The target is an Htaa domain-containing protein from Actinomycetes: MSATEPLLGLRWGIKATFLTYIARMPDGQGSVSGGAQPAENDEFVFEPDPSAAVPEGVDGFWAFRGDVRFQGHFGLLYVRIADPHVVLRGTEAELNVVEPFESETKPRIPLVRFTPRPGAAPPGLQTWEAADVRLLAEGAGLFNNVYSVGEPFEPLSITLPATSQTG

The starting binder is a nanobody, numbered sequentially along its chain: QVQLVESGGGLVQAGGSLRLSCAASGFTVNNYTVGWYRQAPGKQRELVAAITPRGMTDYADFVKGRFTISRGNAKNTVYLQMNSLSVEDTAVYYCATLLFSKDTYIQRTYWGQGTQVTVSS

Backbone model:
């Protein structure tokens, strides 16, 4: 009753200055659905998506689902962060998201880069954390180019069940 | 100085077509979201179509495939091709863009003066 187990998935505040801007707008709106849920400290948790296909040629892959949307300025401002996938090559991870708008191909858009580090985790779980999360060039247009390439985004963490391999 | 100047409006029979233009100065149309809005008398201004920096387009449901937003590479201009017009499309059409001050990251909407579209039956 009193103890809250950690939520599995990707925990991320995205960009605090953007969320504050949306909250101050007279017509600012947000929604959270599809496997994402709000969390404390103005963060979101995107649940694990074990059904996602692993891309070729990567050193690690974490897939999540959920749909976080923001809008304002009479519909002219629209930001959608949906179904983030994290692809690790070497020590650097790329988080990418589904194209916000309807399109025939539904491409994935690289959004941020970071270097994940192991974090402290309760027994049975494993956690990765990143404090230095930076906007990629392909993602800048998703925020109407308000933020420059390399702009710091909020720290994130990933919590998943520990590897079942035991001897 | 940011300016948006609409043109191409006018009187057209139902079922006809018009092409609206939004000539921009003071910013590059490819770098910011640009949209077309309309406002009929006594109604609220409503989004018709938008095109994003990445070139993705979004349309209001009432468009139903009849309108197309696009950008002109050489002329720093955004277009709205309007086909199969009906009396319900009669309105003043405005283009707008969403720009920001780098110092504050606050975005503001800039509007053109509008162009009248009148569809007769």
């Amino acid at each position: 009753m009193s103890a809250t187990e950690p939520l599995l998935g990707l925990r991320w505040g995205i960009k605090a200055t953007f969320l504050t801007y949306i909250a101050r707008m007279p017509d600012g709106q947000g929604s959270v659905s599809g496997g994402a849920q709000p969390a404390e400290n103005d963060e979101f948790v995107f649940e694990p998506d074990p059904s996602a296909a692993v891309p070729e040629g990567v050193d690690g892959f974490w897939a999540f689902r959920g749909d976080v949307r923001f809008q304002g300025h009479f519909g002219l401002l629209y930001v959608r962060i949906a179904d983030p996938h994290v692809v690790l090559r070497g020590t650097e991870a790329e988080l990418n998201v589904v194209e916000p708008f309807e399109s025939e191909t539904k491409p994935r858009i690289p959004l941020v880069r970071f270097t994940p580090r192991p974090g402290a985790a309760p027994p049975g779980l494993q956690t990765w954390e990143a404090a230095d999360v930076r906007l990629l060039a392909e993602g800048a247009g998703l925020f109407n180019n308000v933020y420059s390439v390399g702009e710091p985004f909020e720290p994130l963490s990933i919590t998943l069940p520990a590897t079942s391999q035991t001897g | 100085q940011v300016q948006l100047v609409e043109s191409g409006g006018g009187l057209v029979q139902a079922g006809g077509s018009l092409r609206l233009s939004c000539a921009a100065s003071g910013f590059t149309v490819n770098n910011y979201t640009v949209g077309w809005y309309r406002q009929a008398p006594g109604k609220q201004r409503e989004l018709v179509a938008a095109i994003t920096p990445r070139g993705m387009t979004d349309y209001a449901d009432f468009v139903k495939g009849r309108f197309t937003i696009s950008r002109g590479n050489a002329k720093n201009t955004v277009y709205l091709q309007m086909n199969s017009l009906s009396v319900e499309d009669t309105a003043v059409y405005y283009c707008a863009t969403l720009l920001f001050s780098k110092d504050t990251y606050i975005q503001r909407t800039y509007w053109g003066q509008g162009t009248q579209v009148t569809v007769s039956s």

All structures and changes in binding described here come from prediction, not measurement.

The first mutant, R54L in the binder's CDR2, has a large positive effect on predicted binding. Arg54 forms a salt bridge with target Glu99 and lies against target Ile109, Gly141 and Leu142. Leucine gives up the bridge and settles against Ile109, Glu138 and Gly141. Elsewhere, binder Met56 gains target Pro100, while binder Tyr37 loses a hydrogen bond to the target's His73 backbone and binder Leu47 leaves target Gly75. A compact hydrophobic side chain apparently suits this patch well enough to outweigh the losses. This mutant becomes the reference.

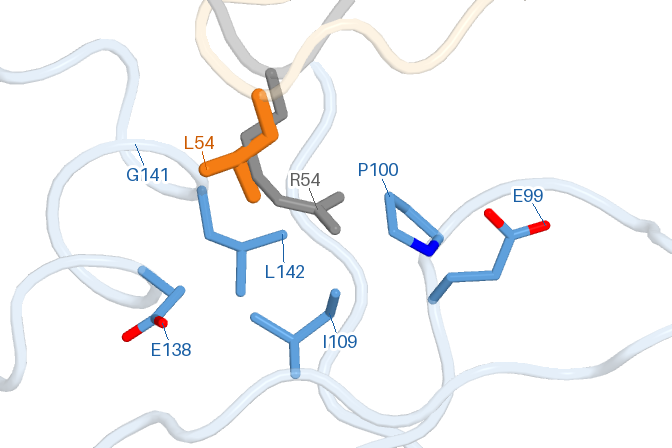
R54L, with the old side chain in gray, the new one in orange, and target Glu99, Pro100, Ile109, Glu138, Gly141 and Leu142 in blue. In every panel, a dashed line is a polar contact in that particular model; the text counts only contacts that most of the models share.

For Y32T in CDR1, the prediction is a steep decrease in binding, so Tyr32 stays. Both tyrosine and threonine only graze target Asn144, and binder Phe100 loses contact with target Asn145. These small differences do not explain so large a drop.

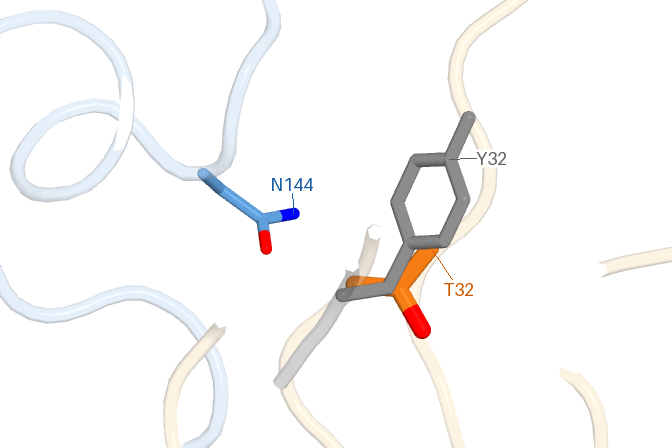
Y32T beside target Asn144.

The T33V mutant is predicted to engage the target far less strongly than the reference does. Binder Thr33, in CDR1, rests against target Leu76 and hydrogen-bonds to target Asn144 through both backbone and side chain. With valine, the binder cannot be placed reliably. Valine has nearly the shape of threonine but lacks its hydroxyl, which suggests that the polar link to Asn144 matters.

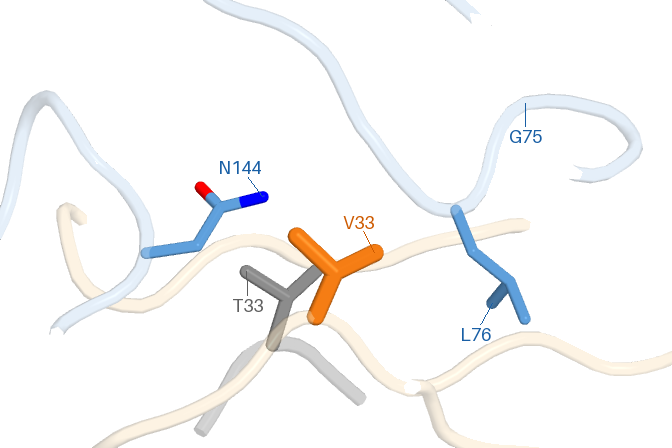
T33V with target Gly75, Leu76 and Asn144.

For M56N in CDR2, the computed verdict is worse. Met56 lies against target Pro100 and Phe101. Asparagine keeps those neighbors and adds a hydrogen bond to target Glu99, so the loss is not a matter of missing partners. Methionine may simply cover the nonpolar rings better than a short amide, which must shed water to sit there. The reference keeps Met56.

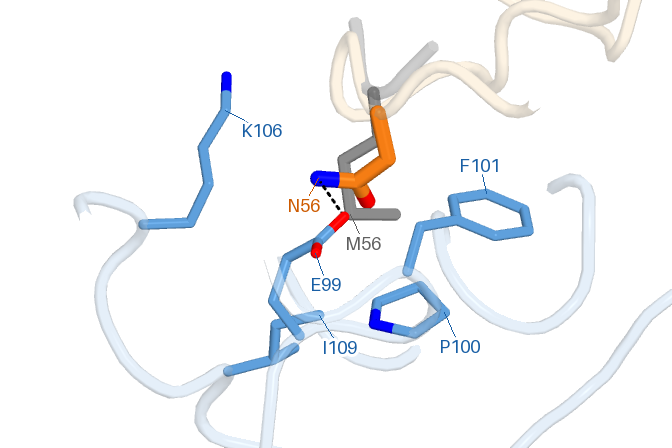
M56N near target Glu99, Pro100, Phe101 and Ile109.

The effect of D58N/Y105E on predicted binding is positive. In CDR2, Asn58 touches target Phe101 as aspartate does, but without the charge. In CDR3, Tyr105 leans on target Val146, whereas glutamate only brushes target Tyr21, and binder Phe100 loses target Asn145. A neutral residue might be more comfortable beside Phe101, but the contacts show no clear gain and neither swap can take the credit alone. Both pass into the new reference.

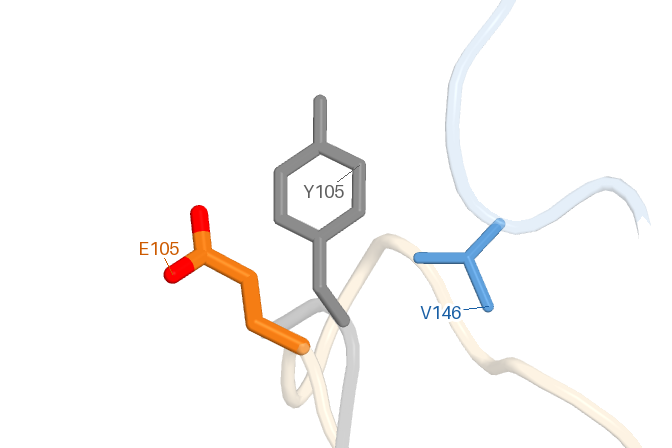
The Y105E swap beside target Val146.

With L54K, modelled binding decreases sharply. Binder Leu54 sits against target Ile109, Glu138 and Gly141, while the lysine mutant has no dependable bound arrangement. The nearby target glutamates might seem to invite a positive charge, yet lysine, like arginine, fares much worse than leucine. The spot this side chain occupies probably favors nonpolar contact, and Leu54 stays.

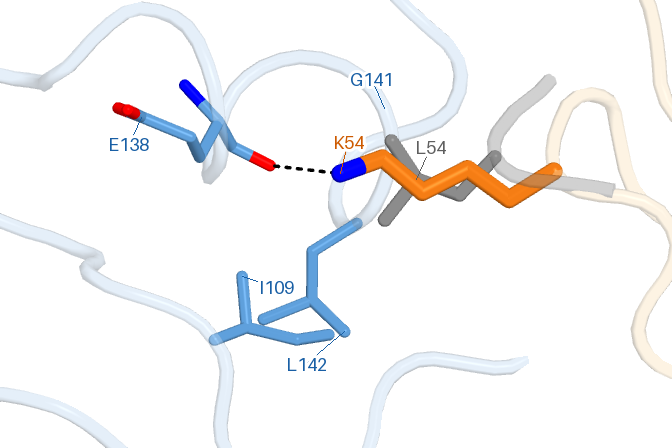
L54K among target Ile109, Glu138, Gly141 and Leu142.

The T97F mutant is expected to bind much more weakly than the reference. Thr97, at the start of the binder's CDR3, makes only glancing contact with target Leu76, and with phenylalanine the complex is too uncertain to interpret. So slight a contact cannot account for the result, though a bulky ring could disturb the base of the loop. The swap is dropped.

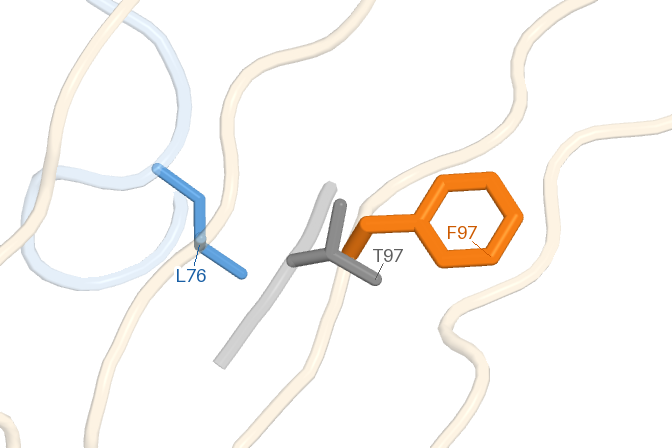
T97F next to target Leu76.

N31S/L98Q comes out far worse in prediction. In the reference, binder Asn31 makes a backbone hydrogen bond with target Asn145. Binder Leu98, in CDR3, nestles among target His73, Leu76 and Leu77 and makes a backbone hydrogen bond with target Asn144. The mutant yields no trustworthy placement. A polar glutamine among leucines is a plausible cause, but its effect cannot be separated from that of Ser31, and neither swap is kept.

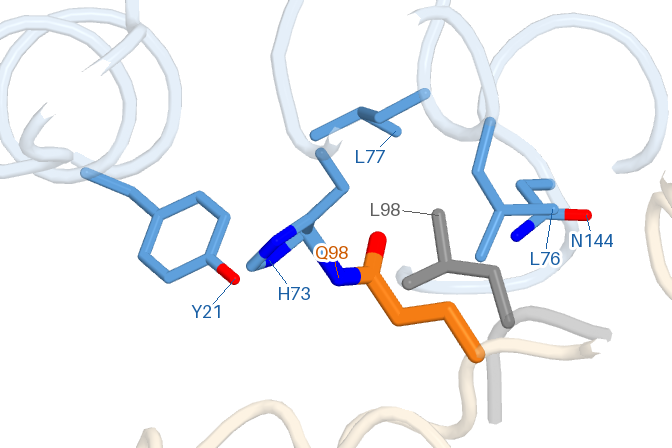
The L98Q swap with target Tyr21, His73, Leu76, Leu77 and Asn144.

L98F has a strongly negative effect on computed binding. Phenylalanine retains leucine's partners and also reaches target Tyr21. However, binder Gln107, further along CDR3, loses its backbone hydrogen bond with Tyr21 and its hydrogen bond to target Asn144, and now rests against Tyr21 instead. The larger ring seems to gain its extra contact by disrupting a neighbor's polar bonds. The reference is unchanged.

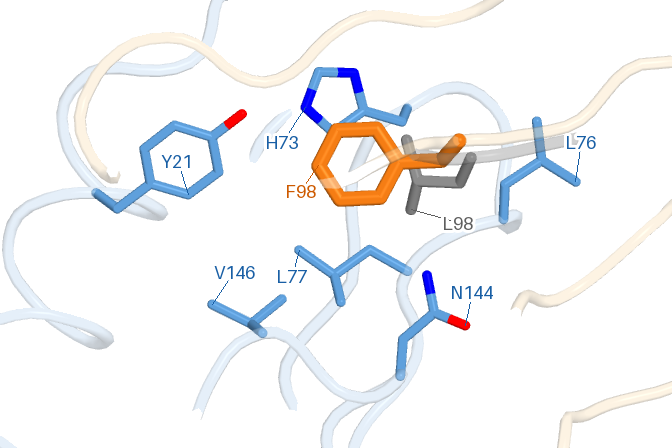
L98F amid target Tyr21, His73, Leu76, Leu77, Asn144 and Val146.

For T97K/L98M, the predicted change is a large decrease in binding. The swaps replace the binder's light touch on target Leu76 at position 97 and its leucine among target His73, Leu76 and Leu77 at position 98. No reliable complex emerges to show new contacts. A charge at the loop's base, the loss of leucine's branched shape, or both could be responsible, and the pair is set aside.

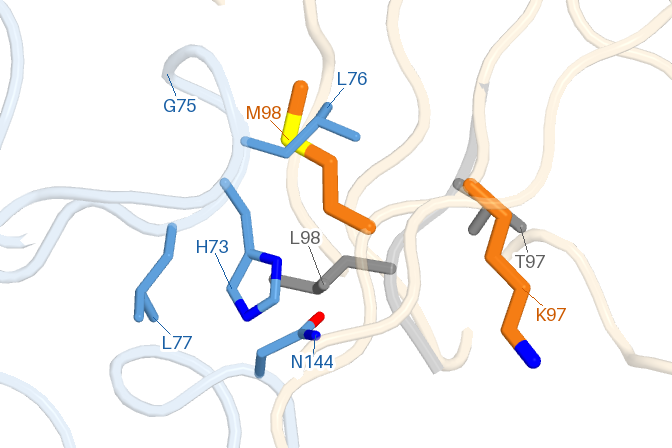
T97K/L98M laid onto the earlier design's pose, with target His73, Gly75, Leu76, Leu77 and Asn144.

The L54A mutant is modelled as holding the target far less tightly than the reference does. Where leucine reaches target Ile109, Glu138 and Gly141, alanine makes no lasting contact, and a new contact between binder Pro53 and target Asn145 does not compensate. Together with arginine and lysine, this implies that being uncharged is not enough at position 54: the side chain also needs the bulk to reach the surface. Leucine remains.

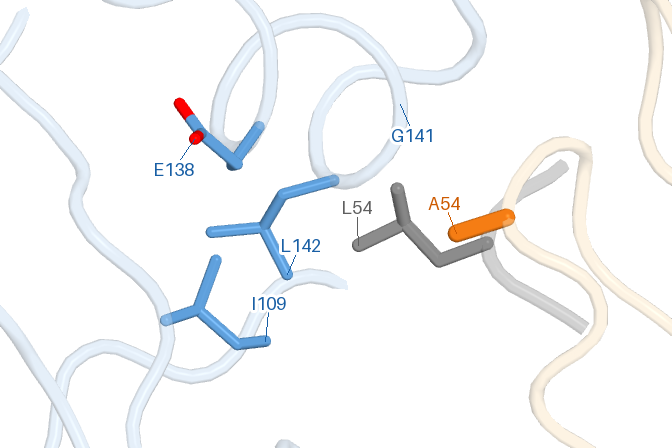
L54A facing target Ile109, Glu138, Gly141 and Leu142.

The predicted call on T33S/L98R is far worse. Binder Thr33 and Leu98 both touch target Leu76 and bond to target Asn144, and with both replaced the binder has no well-defined position. Serine keeps a hydroxyl but loses a methyl group, while arginine brings a long, charged side chain to a largely nonpolar site. Either could hurt, and neither is carried forward.

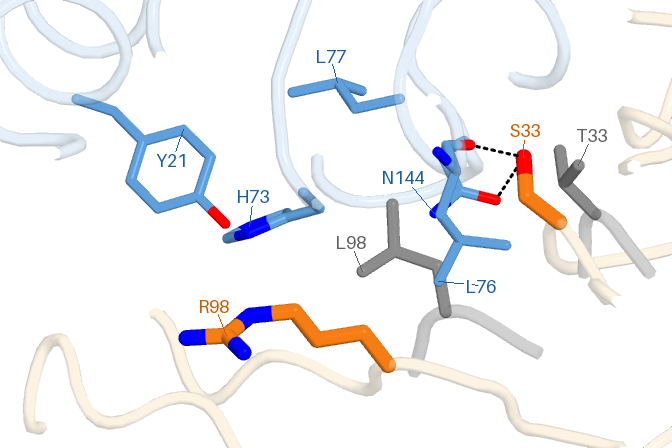
T33S/L98R with target Tyr21, His73, Leu76, Leu77 and Asn144.

The effect of L98P on modelled binding is severely negative. Its contacts cannot be read with confidence, but the chemistry offers a likely reason. Proline is too short to replace leucine against target His73, Leu76 and Leu77. It also restricts the backbone and removes its NH group at a position that hydrogen-bonds with target Asn144. The reference keeps Leu98.

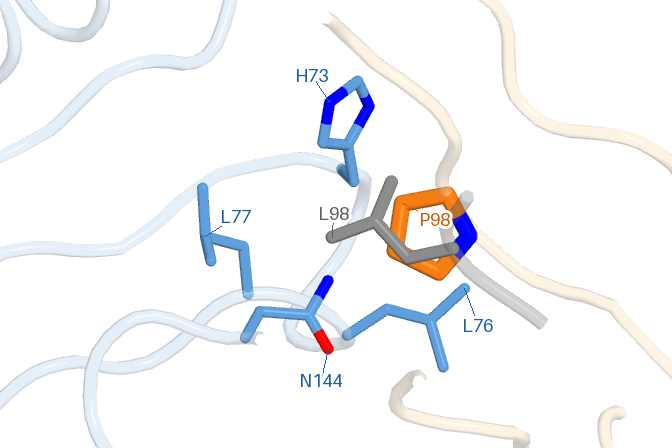
L98P beside target His73, Leu76, Leu77 and Asn144.

With T52I in CDR2, predicted binding increases. Threonine and isoleucine both lie against target Phe101, and in the mutant, binder Leu54 also reaches target Leu142. Isoleucine keeps threonine's branching while trading the hydroxyl for more hydrocarbon, which probably suits the aromatic ring and may seat the loop more closely. This mutant becomes the reference.

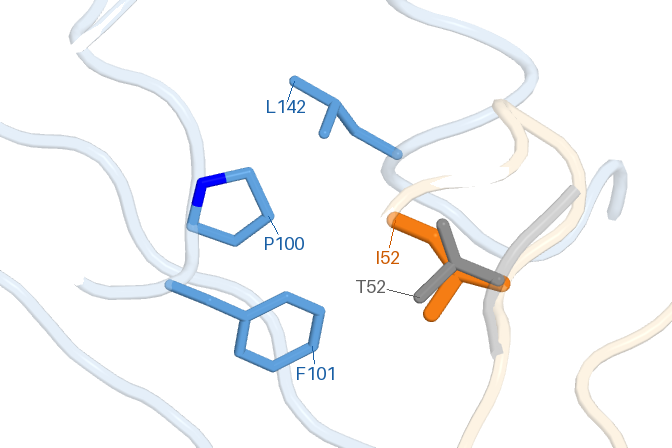
T52I near target Pro100, Phe101 and Leu142.

The N58E/Q107P mutant is predicted to bind far more weakly than this reference. Binder position 58 still touches target Phe101, though it is charged again. Binder Gln107 makes backbone hydrogen bonds with target Tyr21 and His73, bonds to Asn144 and lies against Val146, whereas proline merely contacts Tyr21. Binder Pro53 also loses target Asn144. The vanished hydrogen bonds are a likely cause, but Glu58 may contribute. Both swaps are left behind.

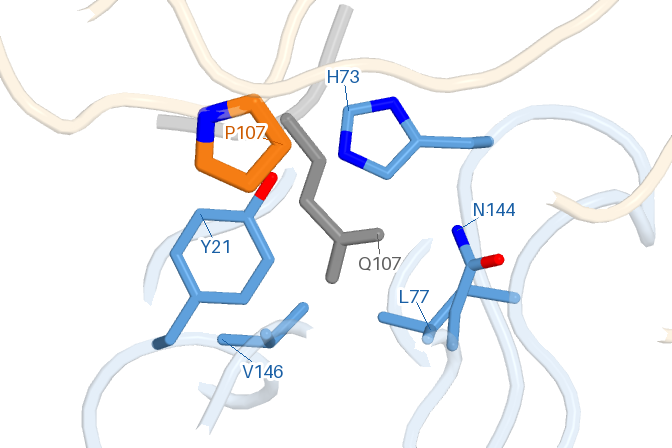
The Q107P swap with target Tyr21, His73, Leu77, Asn144 and Val146.

L98F, now made on the reference carrying Ile52, is again far worse in prediction. The ring adds target Tyr21 to leucine's contacts, and binder Phe100 reaches Tyr21 too, but binder Gln107 loses its hydrogen bonds with target Tyr21, His73 and Asn144. A similar trade in both backgrounds supports the inference that extra bulk at position 98 unsettles Gln107. The swap is not kept.

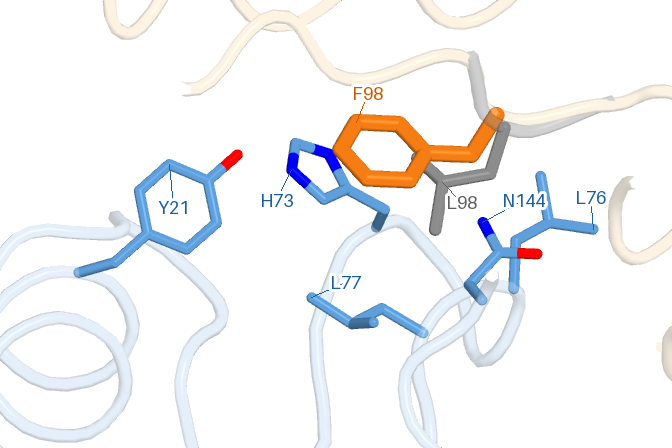
L98F with target Tyr21, His73, Leu76, Leu77 and Asn144.

The best design of the series is R54L/D58N/Y105E/T52I, with a confidently modelled interface and far better predicted binding than the start: QVQLVESGGGLVQAGGSLRLSCAASGFTVNNYTVGWYRQAPGKQRELVAAIIPLGMTNYADFVKGRFTISRGNAKNTVYLQMNSLSVEDTAVYYCATLLFSKDTEIQRTYWGQGTQVTVSS

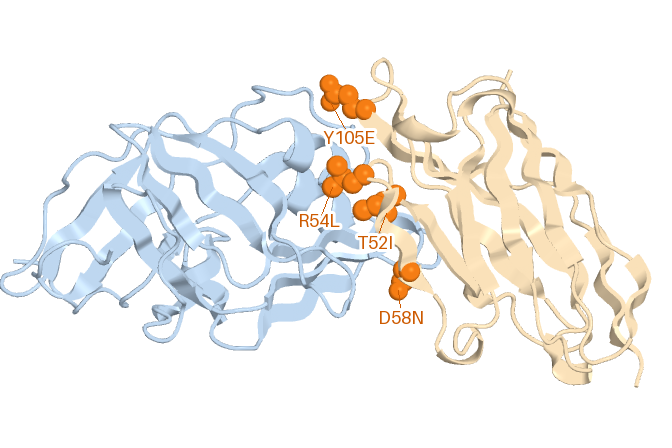
The whole final complex, with the target in pale blue, the binder in pale orange and the side chains that differ from the start as orange spheres.

Against this target, the predictions favor a binder that covers His73, Leu76 and Leu77 while hydrogen-bonding to Asn144. Binder positions 33, 98 and 107 carry this part of the interface. They favor a small, hydroxyl-bearing threonine at 33, a leucine that fits without crowding at 98, and a glutamine at 107 with its bonds to target Tyr21, His73 and Asn144 intact. Binder Tyr37, Thr109 and Trp111 add contacts around target His73 and Phe74, although no mutant tests them.

In the binder's CDR2, the predictions favor medium-sized nonpolar side chains: isoleucine at 52 and methionine at 56 against target Phe101, and leucine at 54 against target Glu138, Gly141 and Leu142. Binder Asn58 and Glu105 are supported only as a pair.

The predictions argue against a positive charge or a very small residue at binder position 54, a short polar amide at 56, loss of the hydroxyl at 33, a bulky ring at 97, and phenylalanine or proline at 98. They also favor keeping binder Tyr32 and Thr97, despite how little either touches the target, and avoiding extra packing that costs the hydrogen bonds of binder Gln107.